# A nanobody against the HigB toxin, one mutant at a time

The target is a bacterial toxin of the HigB family, part of a type II toxin-antitoxin system. The site in question spans several strands, with adjoining loops and helices, and includes both hydrophobic and polar side chains.

Target sequence: MKHSTTSRFWKCYDSLPVEIRTLADKNYDLLKSDSRHPSLHFKKVGKVWSVRIGIHHRAIAIEVDDGFLWMWIGLHSEYDKLIA

Starting nanobody (VHH): EVQLVESGGGLVQPGGSLTLSCAASGSTGLIPEMAWYRQAPGKKRELVAGILFFGFPDYMDSVKGRFTISRDNAKNSVYLQMNSLRAEDTAVYYCAAEYLERRNRVSTYWGQGTLVTVSS

Predicted starting complex, target first:
């Protein structure tokens, strides 16, 4: 299972507080080792997949041939507008 | 062999409007993000606006409120509505698309560019 990132993902990531970037890195490592870990809430929502980054943040990917392409990370409130 | 074809550039007076269009061909897959960049003479190419296949437009600060990016996934096309144009918006505008190629490599494909000139 491979994970890739877009330029847009890194722009979003760079705008986050350092604490959230650290948690995102930790959750990425956890996702690679145990994608079913309960704290991740890694799940498909419509055409995208989402993962939880603490209480207030989410990241979004699409499924591709060899794994996932991560395109966005940001506030849960903005995520809710996307998936509505 | 993805090809991007831009259109809609031209000469316009300050305060005027233009709509840029870009169509992607040669690929049948989902294009995760499409974007517009611009490059003025002697300047670095800069991101103007981008949009993911499910929305989420993003803009450089100087164009917020004046430019609107949109896309039509059925046509694999992206559009930039430019309003309230200023001399500073003069540049060659490039369409870009990000694709995931084999072996999880992300590739960026570029159009040839379309010139926008804002002048009295």
């Amino acid at each position: 299972m491979k994970h890739s990132t877009t330029s847009r993902f890194w722009k979003c990531y760079d705008s986050l507080p350092v604490e959230i970037r650290t948690l995102a890195d930790k959750n990425y490592d956890l996702l690679k080792s145990d994608s079913r870990h309960p704290s991740l809430h890694f799940k498909k929502v419509g055409k995208v997949w989402s993962v939880r980054i603490g209480i207030h943040h989410r990241a979004i990917a699409i499924e591709v041939d060899d794994g996932f392409l991560w395109m966005w990370i940001g506030l849960h409130s903005e995520y809710d507008k996307l998936i509505a | 062999e993805v090809q991007l074809v831009e259109s809609g550039g031209g000469l316009v007076q300050p305060g005027g409007s233009l709509t840029l269009s870009c169509a992607a061909s040669g690929s049948t897959g989902l294009i995760p993000e499409m974007a517009w960049y611009r490059q003025a003479p002697g300047k670095k190419r800069e991101l103007v606006a981008g949009i993911l296949f499910f929305g989420f437009p993003d803009y450089m600060d100087s164009v917020k409120g004046r430019f609107t990016i949109s896309r039509d996934n059925a046509k694999n096309s992206v559009y930039l509505q430019m309003n309230s144009l200023r001399a500073e918006d003069t540049a060659v505008y490039y369409c870009a698309a990000e694709y995931l190629e084999r072996r999880n490599r992300v590739s960026t494909y570029w159009g040839q560019g379309t010139l926008v000139t804002v002048s009295s």

Residues are numbered sequentially along each chain, without an antibody numbering scheme. Every structure here, and every gain, loss or lack of change, is a computational estimate rather than a measurement. Each mutant is made from the baseline, meaning the best design so far, and is compared with it.

## CDR3, CDR2 and the target's strands

The first mutant has lysine in place of Arg103, a CDR3 residue with no stable contact to the target. Predicted affinity rises, and Lys103 enters the baseline. The lysine only grazes the target's Lys2, and such a marginal encounter between like charges does not explain the gain.

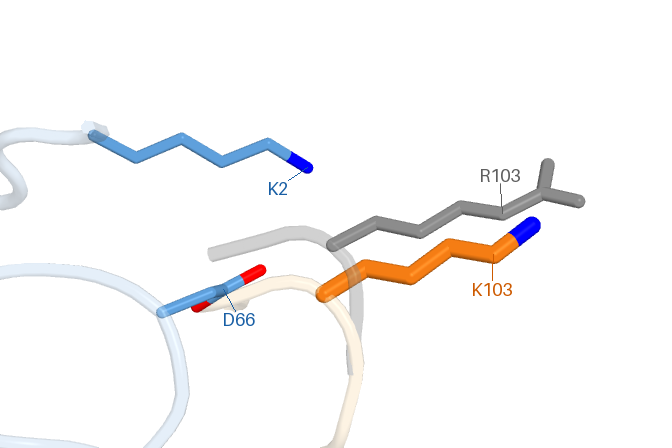
Lysine in place of Arg103 near the target's Lys2 and Asp66, with the old side chain gray, the new one orange and target residues blue. Here and below, any dashes link polar atoms that lie close in one sampled model; the text counts only contacts that most of the models share.

In CDR2, glutamate goes in place of Phe54, whose ring rests against the target's Val48 and Met71. This mutant underperforms badly in silico and is set aside. The model cannot place it on the target with confidence, so there are no new contacts to read. Probably a carboxylate pays too much to shed its water against two nonpolar side chains.

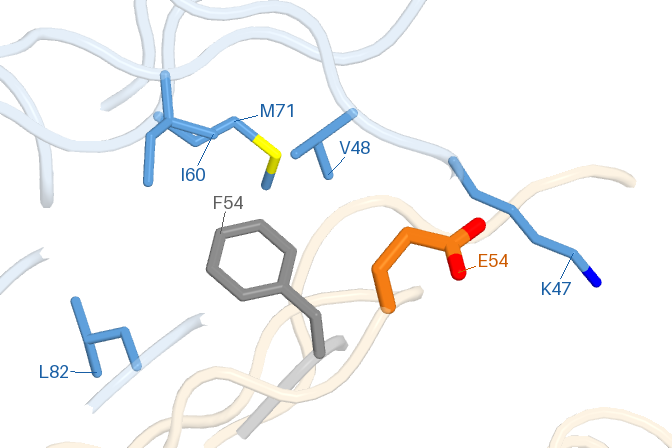
Glutamate in place of Phe54, with the target's Val48, Ile60, Met71 and Leu82.

Next door comes threonine in place of Gly55, which makes no consistent contact with the target. By the model, the mutant is less likely to bind, and glycine stays. No reliable bound arrangement emerges. Glycine allows backbone angles that a β-branched residue resists, so the cost may lie in the shape of CDR2.

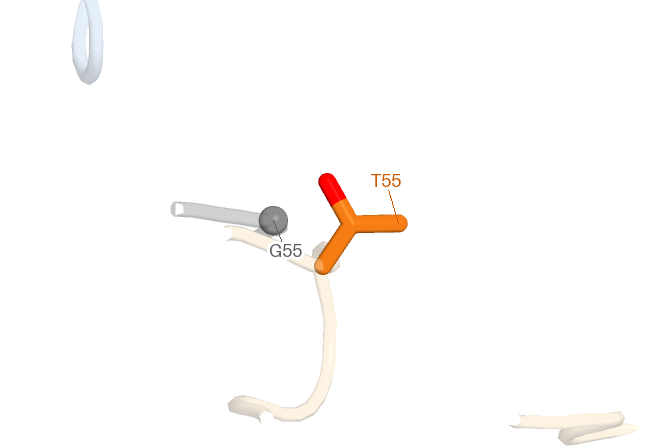
Threonine in place of Gly55, with no target residue near enough to draw.

Back in CDR3, aspartate is tried in place of Leu100, which lies against the target's Val64. Predicted affinity falls steeply, leaving the baseline as it was. The complex is too uncertain to inspect, but a short, charged side chain is presumably a poor partner for a valine.

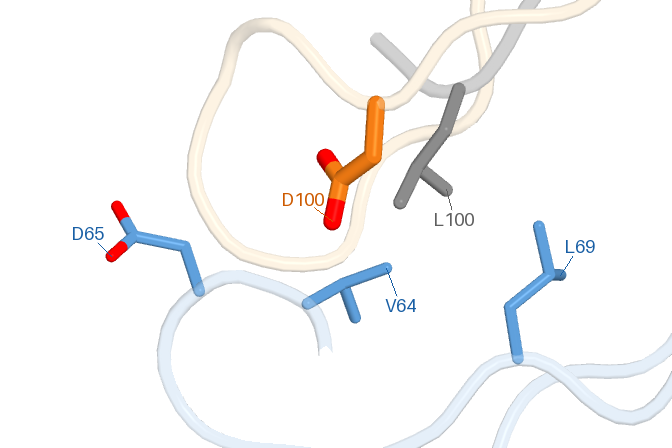
Aspartate in place of Leu100, with the target's Val64, Asp65 and Leu69.

Another mutant carries phenylalanine in place of Lys103, the residue that brushes the target's Lys2. Predicted affinity is essentially unchanged, so lysine is retained. The ring finds no lasting partner, which suggests that neither positive charge nor aromatic bulk contributes much directly here.

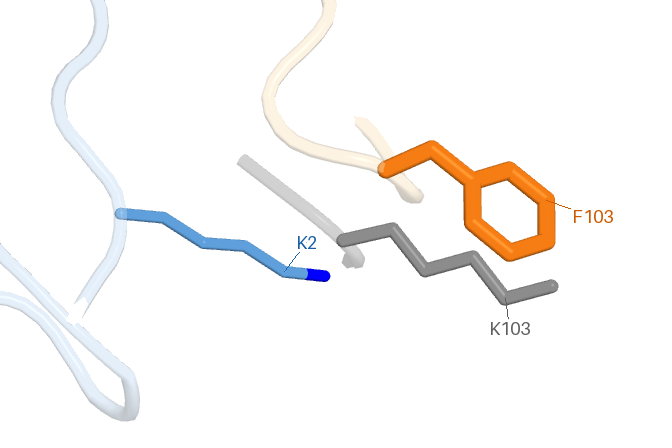
Phenylalanine in place of Lys103, with the target's Lys2.

Two substitutions now come together: isoleucine in place of Phe54, which sits on the target's Val48 and Met71, and glycine in place of Lys103, at the edge of the target's Lys2. The pair outperforms the baseline in silico, and both are carried forward. Ile54 keeps the same two partners, while Gly103 has no regular contact. Isoleucine preserves the nonpolar character that glutamate removed, and glycine may relax CDR3, but their contributions cannot be separated.

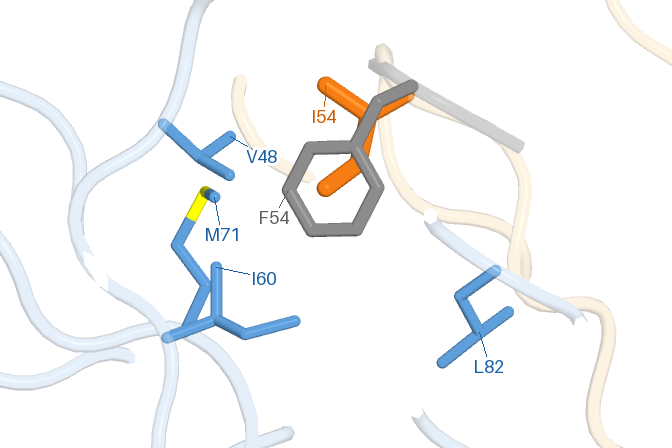
Isoleucine in place of Phe54, with the target's Val48, Ile60, Met71 and Leu82.

## Around the target's Ser7, Arg8 and Leu69

The next mutant combines alanine in place of Pro32 with leucine in place of Phe56. The CDR1 proline touches the target's Leu69, while the CDR2 phenylalanine lies against the target's Ile60, Trp72 and Leu82 and makes a backbone hydrogen bond to its Arg8. The model finds this mutant about as likely to bind as the baseline, and neither substitution is kept.

Ala32 only skims the target's Thr6, Leu69 and Met71, and Leu56 retains the target's Trp72 and Leu82. Elsewhere, binder Leu30 gains contact with target Ile62, while binder Leu47 and Phe53 lose target Lys11 and Met71, respectively. Smaller nonpolar residues seem to be tolerated here, at least as a pair.

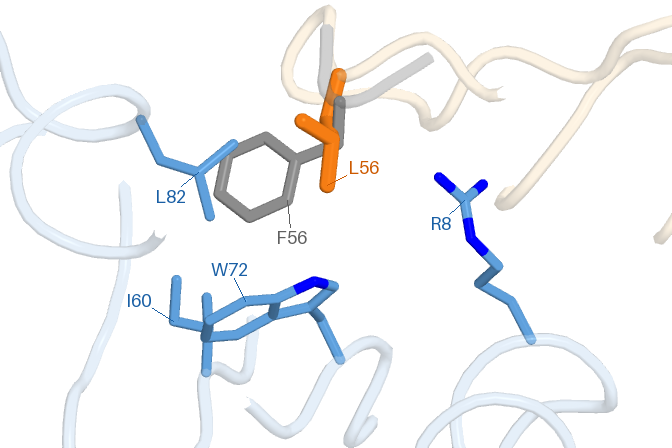
Leucine in place of Phe56, with the target's Arg8, Ile60, Trp72 and Leu82.

CDR3 then receives leucine in place of Glu98 and tyrosine in place of Asn104. The glutamate sits against the target's Ser7, hydrogen bonding to both its backbone and its side chain. The asparagine hydrogen bonds to the target's Asp66 and, through its own backbone, to the target's Ser4. Predicted affinity falls sharply, and the pair is dropped. The model offers no trustworthy placement. Leucine cannot reproduce the glutamate's hydrogen bonds, a plausible cause, although the bulky tyrosine could also contribute.

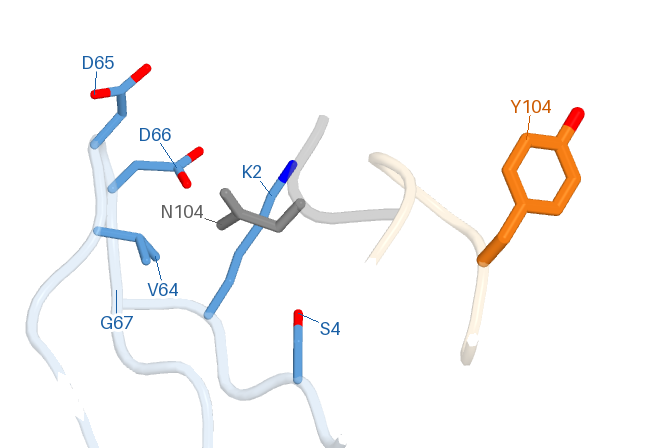
Tyrosine in place of Asn104, overlaid on the earlier design's pose, with the target's Lys2, Ser4, Val64 and Asp66.

Tyrosine in place of Pro32 is paired with glutamine in place of Leu52. The proline contacts the target's Leu69, and the leucine, in CDR2, meets the target's Arg8 and Met71. This mutant is far less likely to bind, by the model, and the baseline stands. Its position on the target is unresolved. The tyrosine may crowd a space that suits proline or alanine, the glutamine may bring an unsatisfied amide into a nonpolar contact, or both.

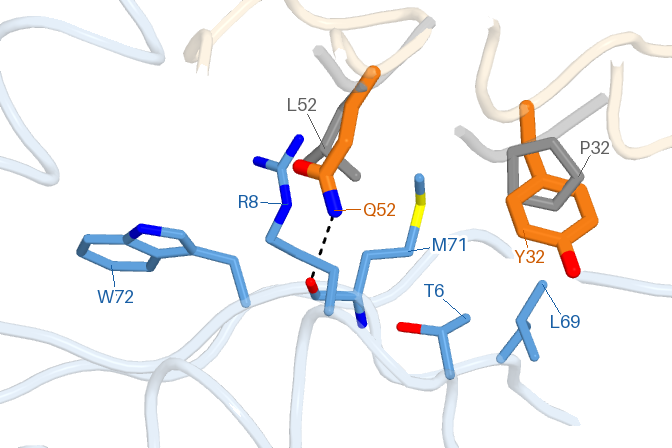
Glutamine in place of Leu52 and tyrosine in place of Pro32, with the target's Thr6, Arg8, Leu69, Met71 and Trp72.

## The strand surface from Ile62 to Met71 of the target

In CDR2, isoleucine goes in place of Phe53, which leans on the target's Ile62 and Met71. The mutant outperforms in silico and becomes the baseline. Ile53 keeps only the methionine contact, while binder Leu100 gains target Leu69 and binder Phe56 loses target Ile60. Since the new residue itself gains no partner, the benefit may come from a small change in how the nanobody sits.

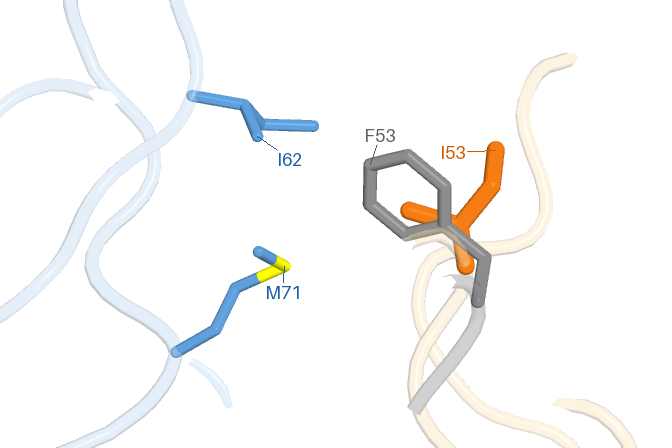
Isoleucine in place of Phe53, with the target's Ile62 and Met71.

On this background, aspartate again goes in place of Leu100, which now touches both Val64 and Leu69 of the target. The result is a large fall in predicted affinity, so leucine remains. This time the complex can be read: Asp100 still meets the target's Leu69 but no longer reaches its Val64. Binder Leu47 and Phe56 also lose target Lys11 and Ile83, respectively. The same outcome on two backgrounds suggests that this patch needs a hydrophobic partner.

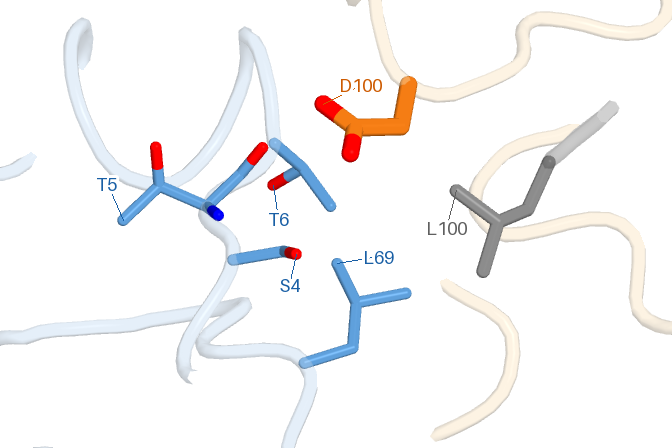
Aspartate in place of Leu100, with the old binder overlaid on the new pose, beside the target's Ser4, Thr5, Thr6 and Leu69.

## The target's N-terminal segment and its neighbours

Aspartate in place of Glu33 comes with lysine in place of Leu52. The CDR1 glutamate lies along the target's Arg8 and forms a salt bridge with it, and the leucine touches that same arginine and the target's Met71. In silico, the mutant underperforms by a wide margin and is discarded. No dependable complex is predicted. The shorter acid may struggle to reach the arginine, and the lysine would put a like charge beside it, but neither effect is isolated.

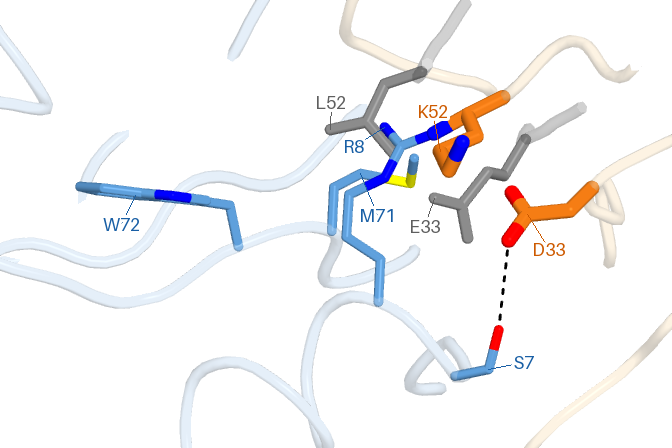
Lysine in place of Leu52 and aspartate in place of Glu33, with the target's Ser7, Arg8, Met71 and Trp72.

The next pair is isoleucine in place of Asp58 and leucine in place of Asn104. The CDR2 aspartate contacts the target's Arg8 and forms a salt bridge with its Lys11, while the asparagine's backbone hydrogen bonds to the target's Ser4. By the model, this mutant is more likely to bind, and both substitutions join the baseline.

Ile58 gives up the salt bridge but stays against the arginine, and the target's Lys11 now hydrogen bonds to Tyr37 of the nanobody framework. Leu104 keeps the backbone bond and nestles against the target's Lys2, Ser4 and Asp66. Binder Ile54 also reaches target Leu82. In exchange, binder Leu47 leaves target Lys11, and binder Phe56 loses its hydrogen bond to target Arg8 and its contact with target Ile83. The added packing may outweigh these losses, though neither substitution can take the credit alone.

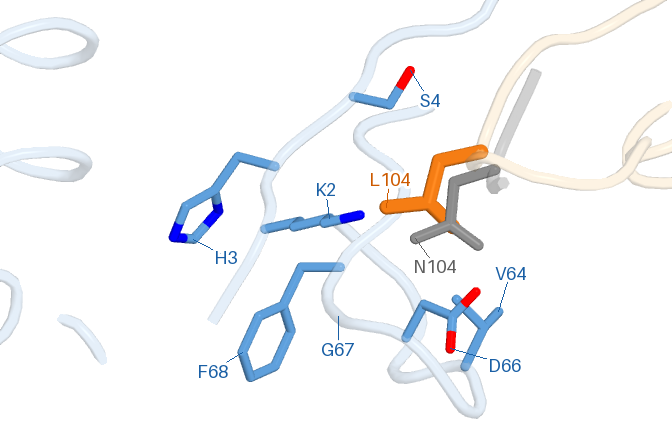
Leucine in place of Asn104, with the target's Lys2, Ser4, Val64 and Asp66.

A single substitution puts aspartate in place of Glu98, which hydrogen bonds to the backbone and side chain of the target's Ser7. Predicted affinity falls a long way, and glutamate is kept. Asp98 makes only glancing contact with the target's Thr6 and Ser7, and the hydrogen bonds are gone. Binder Tyr37 also loses its bond to target Lys11, while binder Leu47 comes against target Arg8. With the charge unchanged, the likely problem is reach, since aspartate is one methylene shorter.

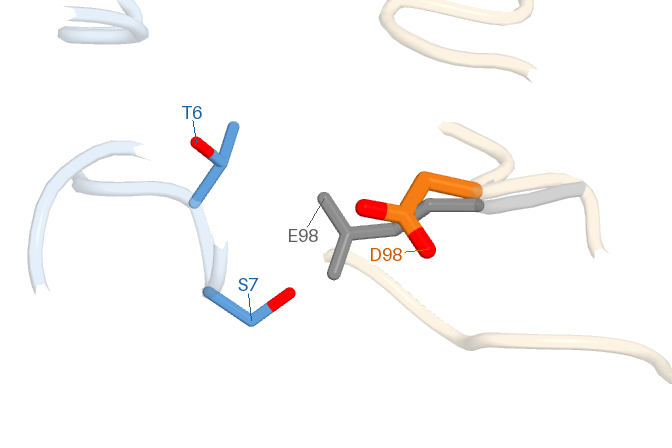
Aspartate in place of Glu98, with the target's Thr6 and Ser7.

Lysine is then tried in place of Ile58, which rests on the target's Arg8. This mutant underperforms in silico, so isoleucine stays. Lys58 still lies against the arginine, and binder Phe56 regains its backbone hydrogen bond there, but binder Ile54 loses target Leu82. Repulsion from the target's Arg8 and Lys11 is a reasonable inference, as neither aspartate nor isoleucine would incur it.

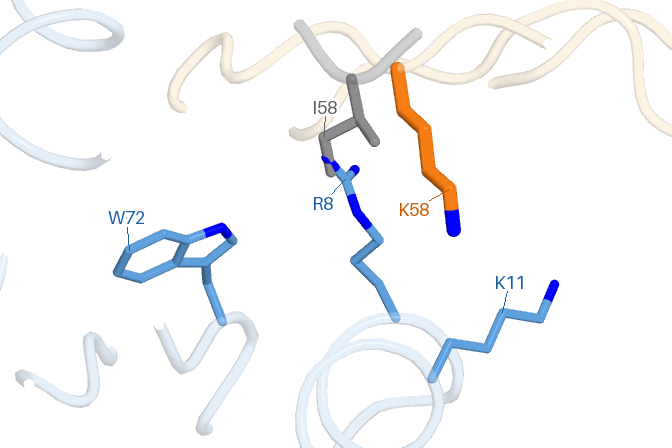
Lysine in place of Ile58, with the target's Arg8, Lys11 and Trp72.

In CDR3, glutamate goes in place of Leu100, the partner of the target's Val64 and Leu69. The model makes this mutant much less likely to bind, and it is not adopted. It has no well-defined position on the target. The longer acid fails to rescue what aspartate lost, which points to charge on a nonpolar patch as the difficulty.

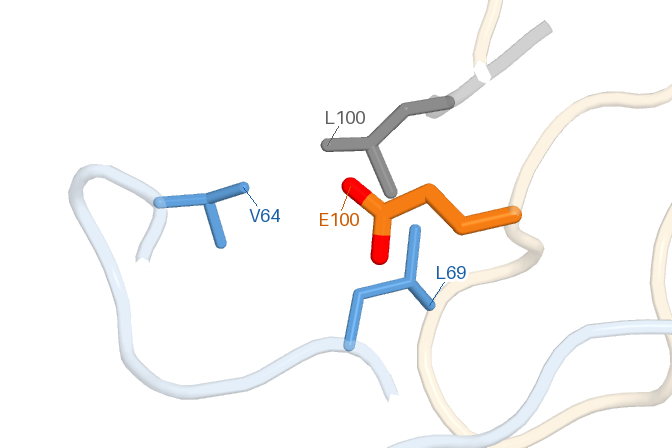
Glutamate in place of Leu100, overlaid on the earlier design's pose, with the target's Val64 and Leu69.

## The interface as a whole

The best design has isoleucine in place of each of Phe53, Phe54 and Asp58, glycine in place of Arg103, and leucine in place of Asn104. It far outperforms the starting nanobody in silico, and its interface is predicted with confidence.

Final nanobody: EVQLVESGGGLVQPGGSLTLSCAASGSTGLIPEMAWYRQAPGKKRELVAGILIIGFPIYMDSVKGRFTISRDNAKNSVYLQMNSLRAEDTAVYYCAAEYLERGLRVSTYWGQGTLVTVSS

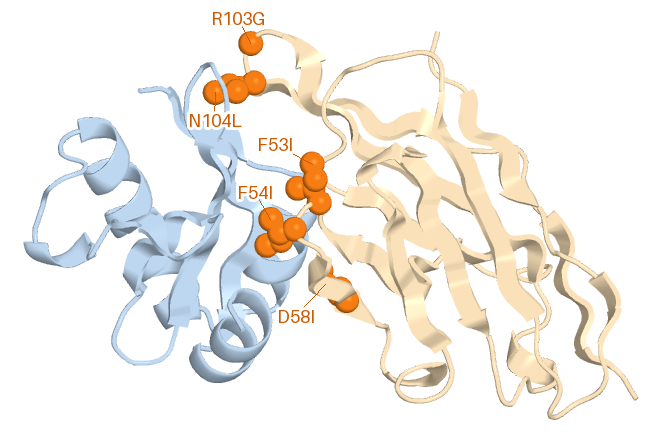
The whole final complex, with the target pale blue, the nanobody pale orange and side chains that differ from the start as orange spheres.

The predictions favor hydrophobic cover for the target's strands and the helix beside them. Binder Ile54 meets target Val48, Met71 and Leu82, binder Phe56 shares that leucine, and binder Leu100 covers target Val64 and Leu69, with the compact Pro32 of CDR1 alongside. Isoleucine is also preferred to phenylalanine at binder position 53.

Along the target's N-terminal segment, they favor a glutamate at binder position 98, long enough to hydrogen bond to target Ser7. The target's Arg8 is met by a salt bridge from binder Glu33 and by nonpolar packing from binder Leu52 and Ile58, and its Lys11 by a hydrogen bond with binder Tyr37. Binder Leu104 adds packing around a backbone bond to target Ser4, whereas position 103 appears to need no direct contact.

The predictions argue against acids at binder positions 54 and 100, a shorter acid at 98, lysine at 58 and threonine in place of Gly55. With less certainty, because these substitutions came only in pairs, they also discourage a bulky residue at 32, a shorter acid at 33 and a polar or charged side chain at 52.